Scientist: The target is a peptidase A2 domain-containing protein from the TACK group: MKCTLELADEYEYLKEDYVEPYPVVSIRLHRRELKGVIAVNALVDTGFDGALILSRSLGDYISRYVEPDGFEELDAAWIGIPCDVYVVNVQIDGRWFRVKSYLPRAGDLGTIVGRILLNKVYICLRGPERKLYFAKTPPSKSRR

The starting antibody Fv, numbered sequentially along its heavy chain (HC) and light chain (LC), is: VH: DVQLQESGPSLVKPSQTLSLTCSVTGDSIEFRSWSWIRKFPGNRLEYMGYVTGEGSVRYNPSLKSRISITRDTSKNQYYLDLNSVTTEDTATYYCANLPRGYWGQGTLVTVSA VL: DIVLTQSPATLSVTPGNSVSLSCRASQSVSKYLHWYQQKSHESPRLLIKYASKLASGIPSRFRGRGRGTRFRLSINSVETEDFGMYFCQQDLTQPLTFGGGTKLEIK

A model of the two together, with the target as the first chain:
């Protein structure tokens, strides 16, 4: 079976010291109390069952203008991570979605997009090239 | 203007299941956590648990074997089932979104033979 | 579970006087301590969020302070509408817990 994608937007993997390069996408974030639309890079994490985790810096900025919408424990193996919850509008692949974002009450996990958002887009990870693409159409299936 | 309203029976027999509905208007339940809290005679409040719009739950461990909290986003409602009740489960039951301070008016449920 | 201990259990006051209510946590809850008022036959009403922030629509005679394990709610010049039950509540960790309450009654 061969999967063929019509690729559109291209993103480069992010390189940091002492870690393997990892896939990021540019997302835009908005809430009416904020002074505008925020553009950030987010780790693509298919292991995260939610929509969005906020980095400390992004969450601190949002919290200056927005009271938390809630408190939830974010599931991790064997523990819950206490988080403030902010409902935000997120643009990914040119489309806006209203989602919950999680700000851990302590620590910094970085900005992470998870399956609630990733399941709404067609995305291609080309690891050897250290590039990531959105696709315009569903992959066509071919049988051999 | 968000409103929560509890509904269900006011009298339940011991060993039966207590079932309540919370109807939410003025906001979608999809994006928040929704709790059940009960107040015993003598003014003691007990947090029972929450459900999220996605269906994730957290229960008070004291109730874990007996409690189920569910939701139906199409009806904008969420539900409490408390199994195997005893007279000690007699209380006023509230539905709530605690972070925003939204509470239903409460419904008294008496567990009596 | 984090146990919240409120004192006194009952506080009698003449309207116009000021009072202070205490809430002590069995372990630190940082700033994640909230205060509710509940009058007879009414739902709880959120007064104070995050130890010290007034909830929307709450009169400024209510004031919260504290952090960690010790918290206080003050009411300047108690009015007749203020009589009822007062509860503290923590949401740092599950399960969320409430204090046992302080009854504020007319002297």
């Amino acid at each position: 079976m061969k999967c063929t994608l019509e690729l559109a937007d291209e993103y480069e993997y992010l390189k940091e010291d002492y870690v393997e390069p990892y896939p990021v996408v540019s997302i835009r974030l908005h809430r009416r109390e904020l002074k505008g639309v925020i553009a950030v890079n987010a780790l693509v994490d298919t292991g995260f069952d939610g929509a969005l985790i906020l980095s400390r810096s992004l969450g601190d900025y949002i919290s200056r203008y927005v009271e938390p919408d809630g408190f939830e424990e974010l599931d991790a193996a064997w523990i819950g991570i206490p988080c403030d919850v902010y409902v935000v509008n997120v643009q990914i692949d040119g489309r806006w979605f209203r989602v919950k974002s999680y700000l851990p009450r302590a620590g910094d996990l970085g900005t992470i997009v998870g399956r609630i958002l990733l399941n709404k887009v067609y995305i291609c990870l080309r690891g050897p090239e250290r590039k990531l693409y959105f696709a315009k159409t569903p992959p066509s299936k071919s049988r051999r | 203007d968000v409103q929560l309203q509890e509904s269900g029976p006011s009298l339940v027999k011991p060993s039966q299941t207590l079932s309540l509905t919370c109807s939410v208007t003025g906001d979608s339940i999809e994006f928040r956590s929704w709790s059940w809290i009960r107040k015993f005679p003598g003014n003691r409040l007990e947090y029972m648990g929450y459900v999220t719009g996605e269906g994730s739950v957290r229960y008070n461990p004291s109730l874990k074997s007996r409690i189920s909290i569910t939701r139906d986003t199409s009806k904008n409602q969420y539900y409490l089932d408390l199994n195997s009740v005893t007279t000690e489960d007699t209380a006023t039951y509230y539905c709530a979104n605690l972070p925003r301070g939204y509470w239903g008016q409460g419904t008294l449920v008496t567990v009596s033979a | 579970d984090i146990v919240l201990t409120q004192s006194p259990a009952t506080l009698s006051v003449t309207p116009g006087n000021s009072v202070s209510l205490s809430c002590r946590a069995s372990q630190s809850v940082s700033k994640y301590l909230h205060w509710y008022q509940q009058k007879s036959h009414e739902s709880p009403r959120l007064l104070i969020k995050y130890a010290s922030k007034l909830a929307s629509g709450i009169p400024s005679r209510f004031r919260g302070r504290g952090r960690g394990t010790r918290f206080r709610l003050s009411i300047n010049s108690v009015e007749t509408e203020d009589f009822g039950m007062y509860f503290c509540q923590q949401d740092l960790t599950q399960p969320l817990t409430f204090g046992g309450g302080t009854k504020l009654e007319i002297k």

None of these binders has been made or assayed, so all structures and binding effects are predictions.

What does HC T52S with LC L92N do?

Colleague: Predicted binding is improved, and both changes carry forward. HC S52 only grazes target E72, where threonine packed, and LC N92 stays peripheral, so the contacts don't explain the gain.

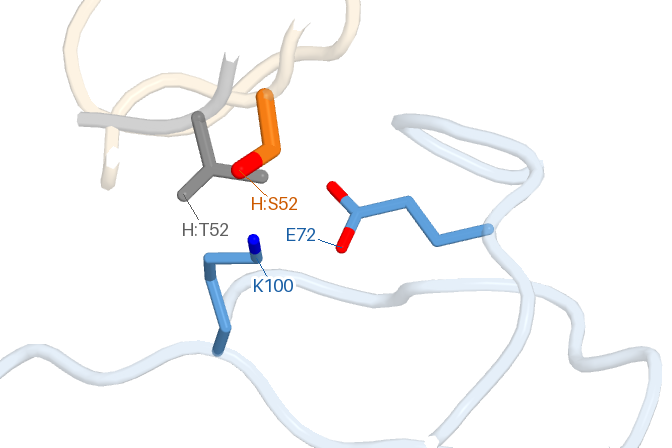
HC T52S near target E72 and K100, with the old side chain gray, the new one orange and target residues blue. Only one of the repeated predictions is pictured each time, with dashes for its possible hydrogen bonds; a bond that most other predictions lack is treated as absent in the text.

Scientist: And adding HC S33Y/E54D with LC T93Q/Q94Y?

Colleague: The modelled interaction gets stronger, so these stay too. HC Y33 extends beyond target E72 to cover D69, G70 and V85, while LC Y94 adds packing and a hydrogen bond at target F71. HC D54 keeps the salt bridge to target K100. The rings may cover these strands better.

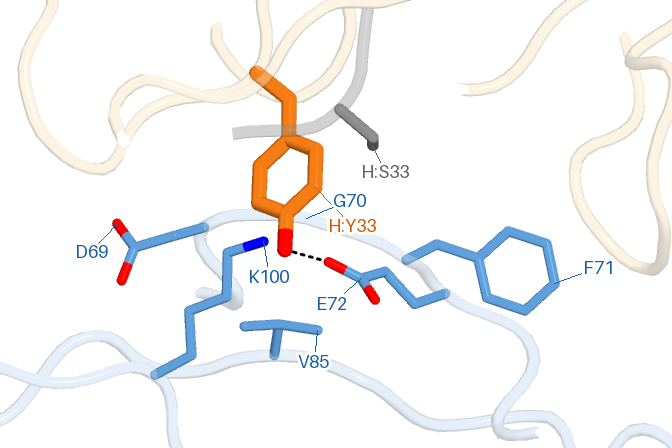
HC S33Y beside target D69, G70, E72 and V85.

Scientist: What about HC Y33I/Y50I with LC Y32K?

Colleague: Predicted affinity is much lower. The mutant gives up HC Y33's broad contact and the LC ring against target R105, but it can't be placed reliably, so its new contacts are unknown.

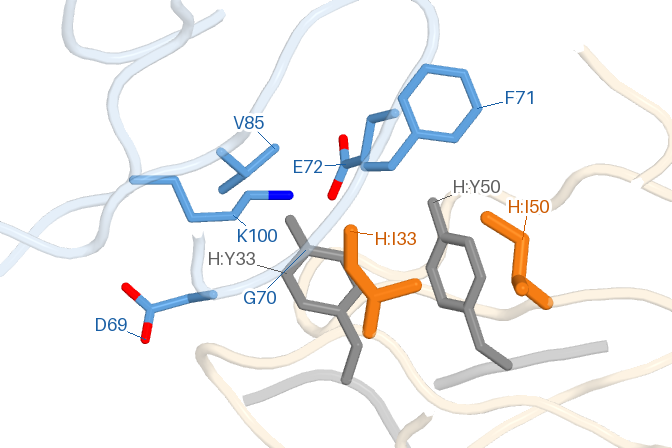
HC Y33I/Y50I with target D69 through E72.

Scientist: Suppose it's HC Y33T/Y50S/S56G with LC Y50Q?

Colleague: That underperforms badly in silico. HC T33 still hydrogen-bonds to target E72 but lacks the ring's packing, and HC G56 loses the bond to target K100. Position 50 loses its faint contact in both chains. Polar bonds alone may not replace aromatic coverage.

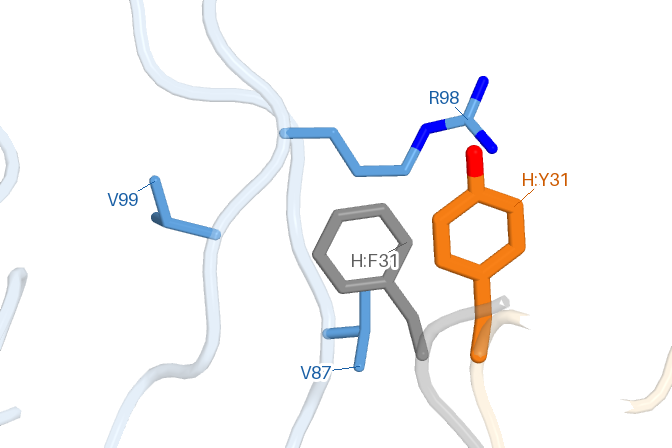
HC F31Y near target V87, R98 and V99.

Scientist: Hold on, that skips a mutant. Before it comes HC F31Y/R58L with LC D91T/N92L. How does that fare?

Colleague: Predicted binding is reduced. HC Y31 keeps target V87 but loses R98, and the salt bridges to target E73 and R105 disappear. New packing of LC L92 against target P82 apparently doesn't compensate.

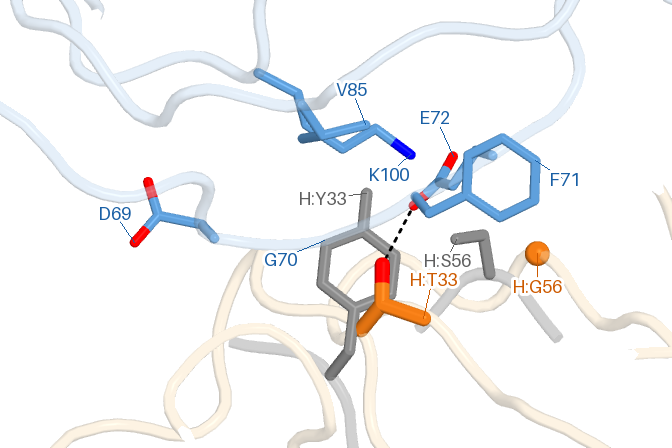
HC Y33T/S56G near target D69, E72 and K100.

Scientist: How does HC E30D/F31L/P99Y compare?

Colleague: It outperforms the best design so far in silico and takes its place. HC D30 forms a salt bridge to target R98, where glutamate had no stable contact. HC L31 adds target V99 and K100 to V87 and R98, and HC Y99 reaches past target D69 to G70 and F71. Any of these could contribute.

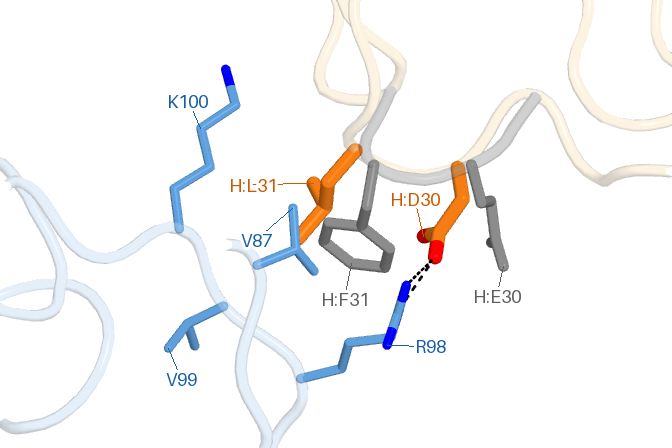
HC E30D/F31L beside target V87, R98, V99 and K100.

Scientist: From there, HC L31H/R32P/Y99F with LC D91T?

Colleague: The modelled interaction gets weaker. HC H31 trades broad packing for a hydrogen bond to target R98, and salt bridges from HC D30, HC R32 and LC D91 vanish. HC F99 retains tyrosine's contacts, making it a less likely cause.

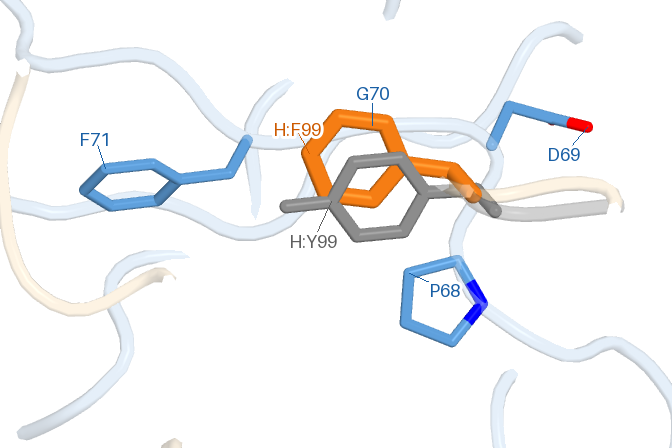
HC Y99F beside target P68 through F71.

Scientist: What happens with HC Y50E and LC K49R?

Colleague: They are predicted to impair binding severely. LC R49 loses lysine's salt bridge to target E67 despite keeping the charge. HC E50 puts an acid where tyrosine brushed target E72, which may be unfavorable on this acidic strand.

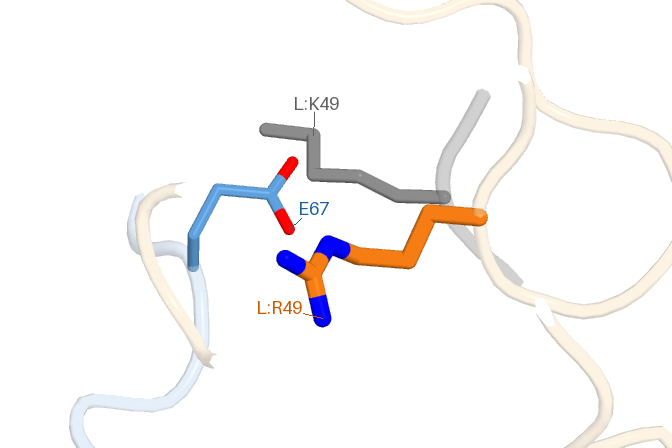
LC K49R with target E67.

Scientist: And HC D30N/R58L?

Colleague: Predicted affinity is far lower. The neutral replacements lose the salt bridges to target R98 and E73, the antibody shifts, and HC L31 sheds much of its packing. Those charge pairs may help hold the orientation.

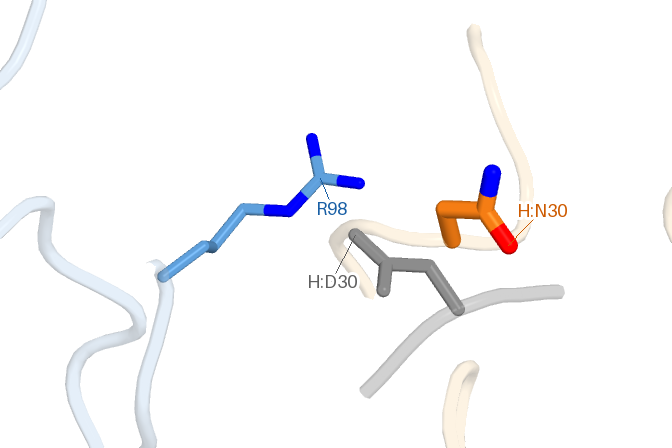
HC D30N with target R98.

Scientist: What of HC D30S/S56V/R58Y with LC Y50E?

Colleague: Predicted binding is sharply reduced. The same salt bridges go, valine can't supply serine's hydrogen bond to target K100, and LC E50 gives up the ring's contact with target P68. The losses probably add up.

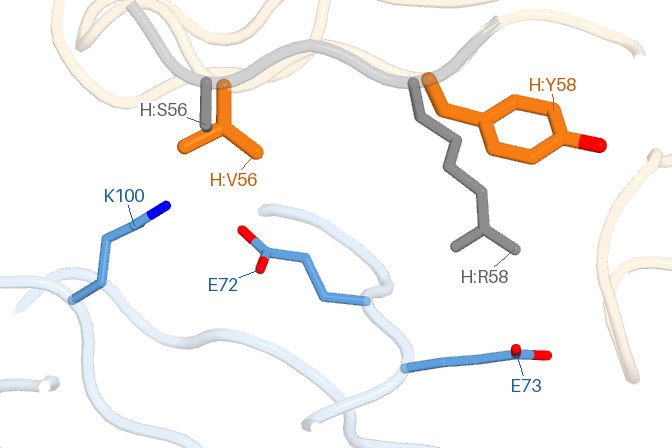
HC S56V/R58Y near target E72, E73 and K100.

Scientist: How about HC D54L/R58K/Y99N with LC N92T?

Colleague: The modelled interaction gets much weaker. HC L54 abandons target K100 for V87 and V99, perhaps displacing HC L31, which loses them. HC N99 no longer reaches target F71. HC K58 preserves the pairing with target E73, and LC T92 makes only glancing contact.

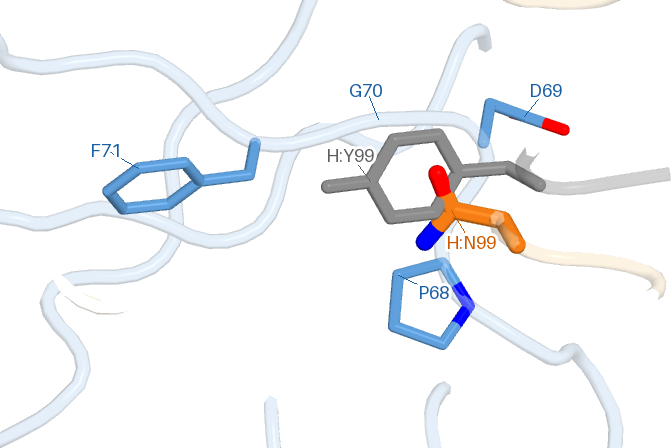
HC Y99N beside target P68 through F71.

Scientist: And HC Y99K with LC Y94H?

Colleague: This mutant underperforms in silico. HC K99 loses target F71 and brings positive charge near target R105. LC H94 loses the hydrogen bond to target F71 and the packing against E73. Tyrosines seem to fit this stretch better.

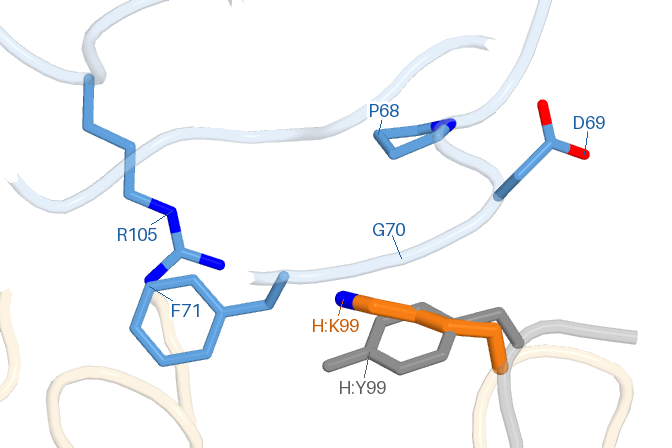
HC Y99K near target D69, G70, F71 and R105.

Scientist: What does HC D54E/R58K with LC D91S give?

Colleague: Lower predicted affinity. Both HC replacements keep their salt bridges, while LC S91 holds target R105 only by a backbone hydrogen bond. Elsewhere, HC D30 lets go of target R98, and HC S52 loses its bond to target K100.

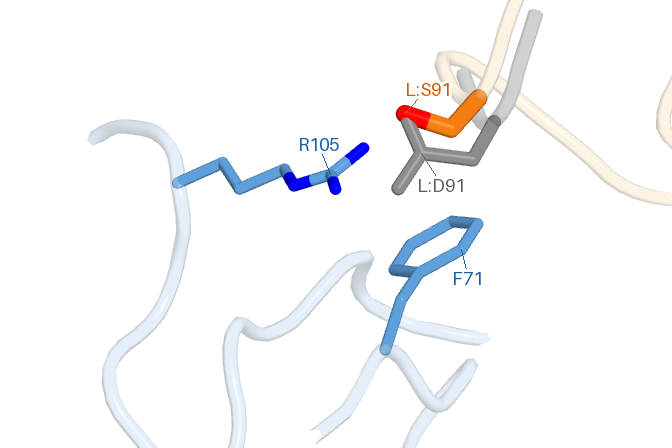
LC D91S near target F71 and R105.

Scientist: And HC R32D/S52T?

Colleague: It is predicted to impair binding. HC D32 turns a salt bridge with target D69 into likely repulsion. HC positions 33, 52 and 56 also lose their hydrogen bonds to target K100, possibly because threonine's methyl group disturbs that cluster.

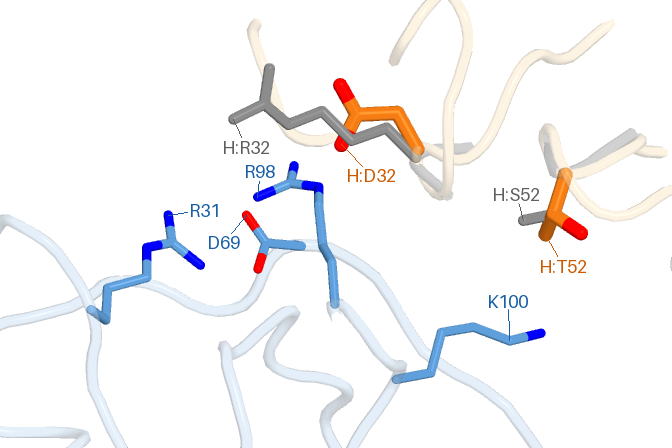
HC R32D/S52T with target R31, D69, R98 and K100.

Scientist: What about just HC R58K with LC D91S?

Colleague: Predicted binding is essentially unchanged, and the best design so far stays. Lysine still pairs with target E73, and losing the salt bridge to target R105 seems tolerable here. The earlier mutant that also carried HC D54E fared worse, which implicates glutamate's extra length in that setting.

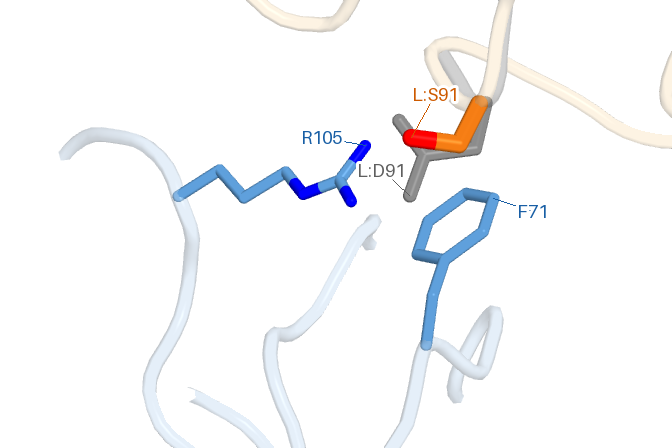
LC D91S beside target F71 and R105.

Scientist: And HC D30F/Y33N with LC D91E?

Colleague: Predicted binding is greatly reduced. HC F30 can't pair with target R98, and HC N33 keeps a hydrogen bond to target E72 but loses the ring's packing. LC E91 still pairs with target R105, so the HC changes are the likelier cause.

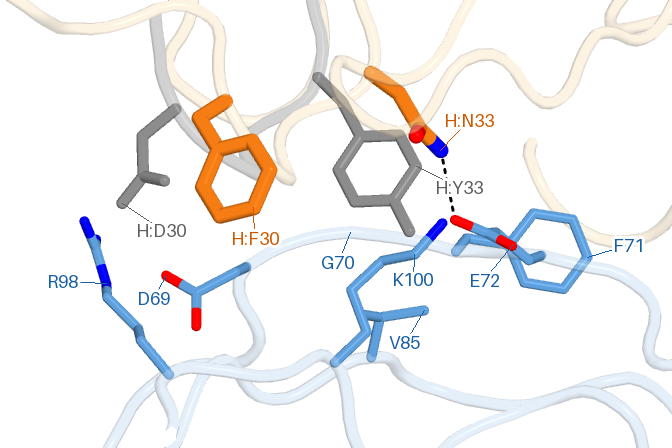
HC D30F/Y33N near target D69, E72, V85, R98 and K100.

Scientist: Which design is best overall?

Colleague: The one with HC E30D/F31L/S33Y/T52S/E54D/P99Y and LC L92N/T93Q/Q94Y. Its interface is confidently modelled, and its predicted binding is much improved over the start: VH: DVQLQESGPSLVKPSQTLSLTCSVTGDSIDLRYWSWIRKFPGNRLEYMGYVSGDGSVRYNPSLKSRISITRDTSKNQYYLDLNSVTTEDTATYYCANLYRGYWGQGTLVTVSA VL: DIVLTQSPATLSVTPGNSVSLSCRASQSVSKYLHWYQQKSHESPRLLIKYASKLASGIPSRFRGRGRGTRFRLSINSVETEDFGMYFCQQDNQYPLTFGGGTKLEIK

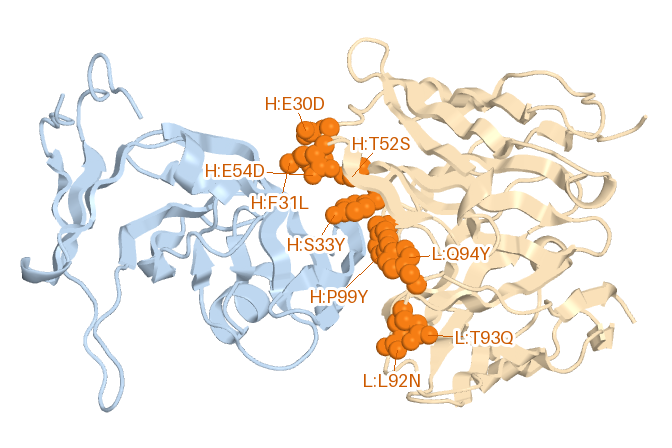
The final complex, with the target pale blue, the binder pale orange and side chains that differ from the start as orange spheres.

Scientist: So what does this target want from a binder?

Colleague: The predictions favor tyrosines at HC 33, HC 99 and LC 94 covering the target strand from D69 to E73, and leucine at HC 31 against target V87 and R98 through K100.

Around that core, they favor matched charges: short acids at HC 30 and 54 for target R98 and K100, and basic residues at HC 32 and 100 for target D69, HC 58 for target E73, and LC 49 and 53 for target E67. Serines at HC 52 and 56 add hydrogen bonds to target K100.

They disfavor shrinking those rings, neutralizing HC 30 and 58, and placing acids beside the acidic strand. Even a swap that keeps the charge can cost, as HC D54E suggests. Since the changes come in groups, most single-position preferences remain inferences.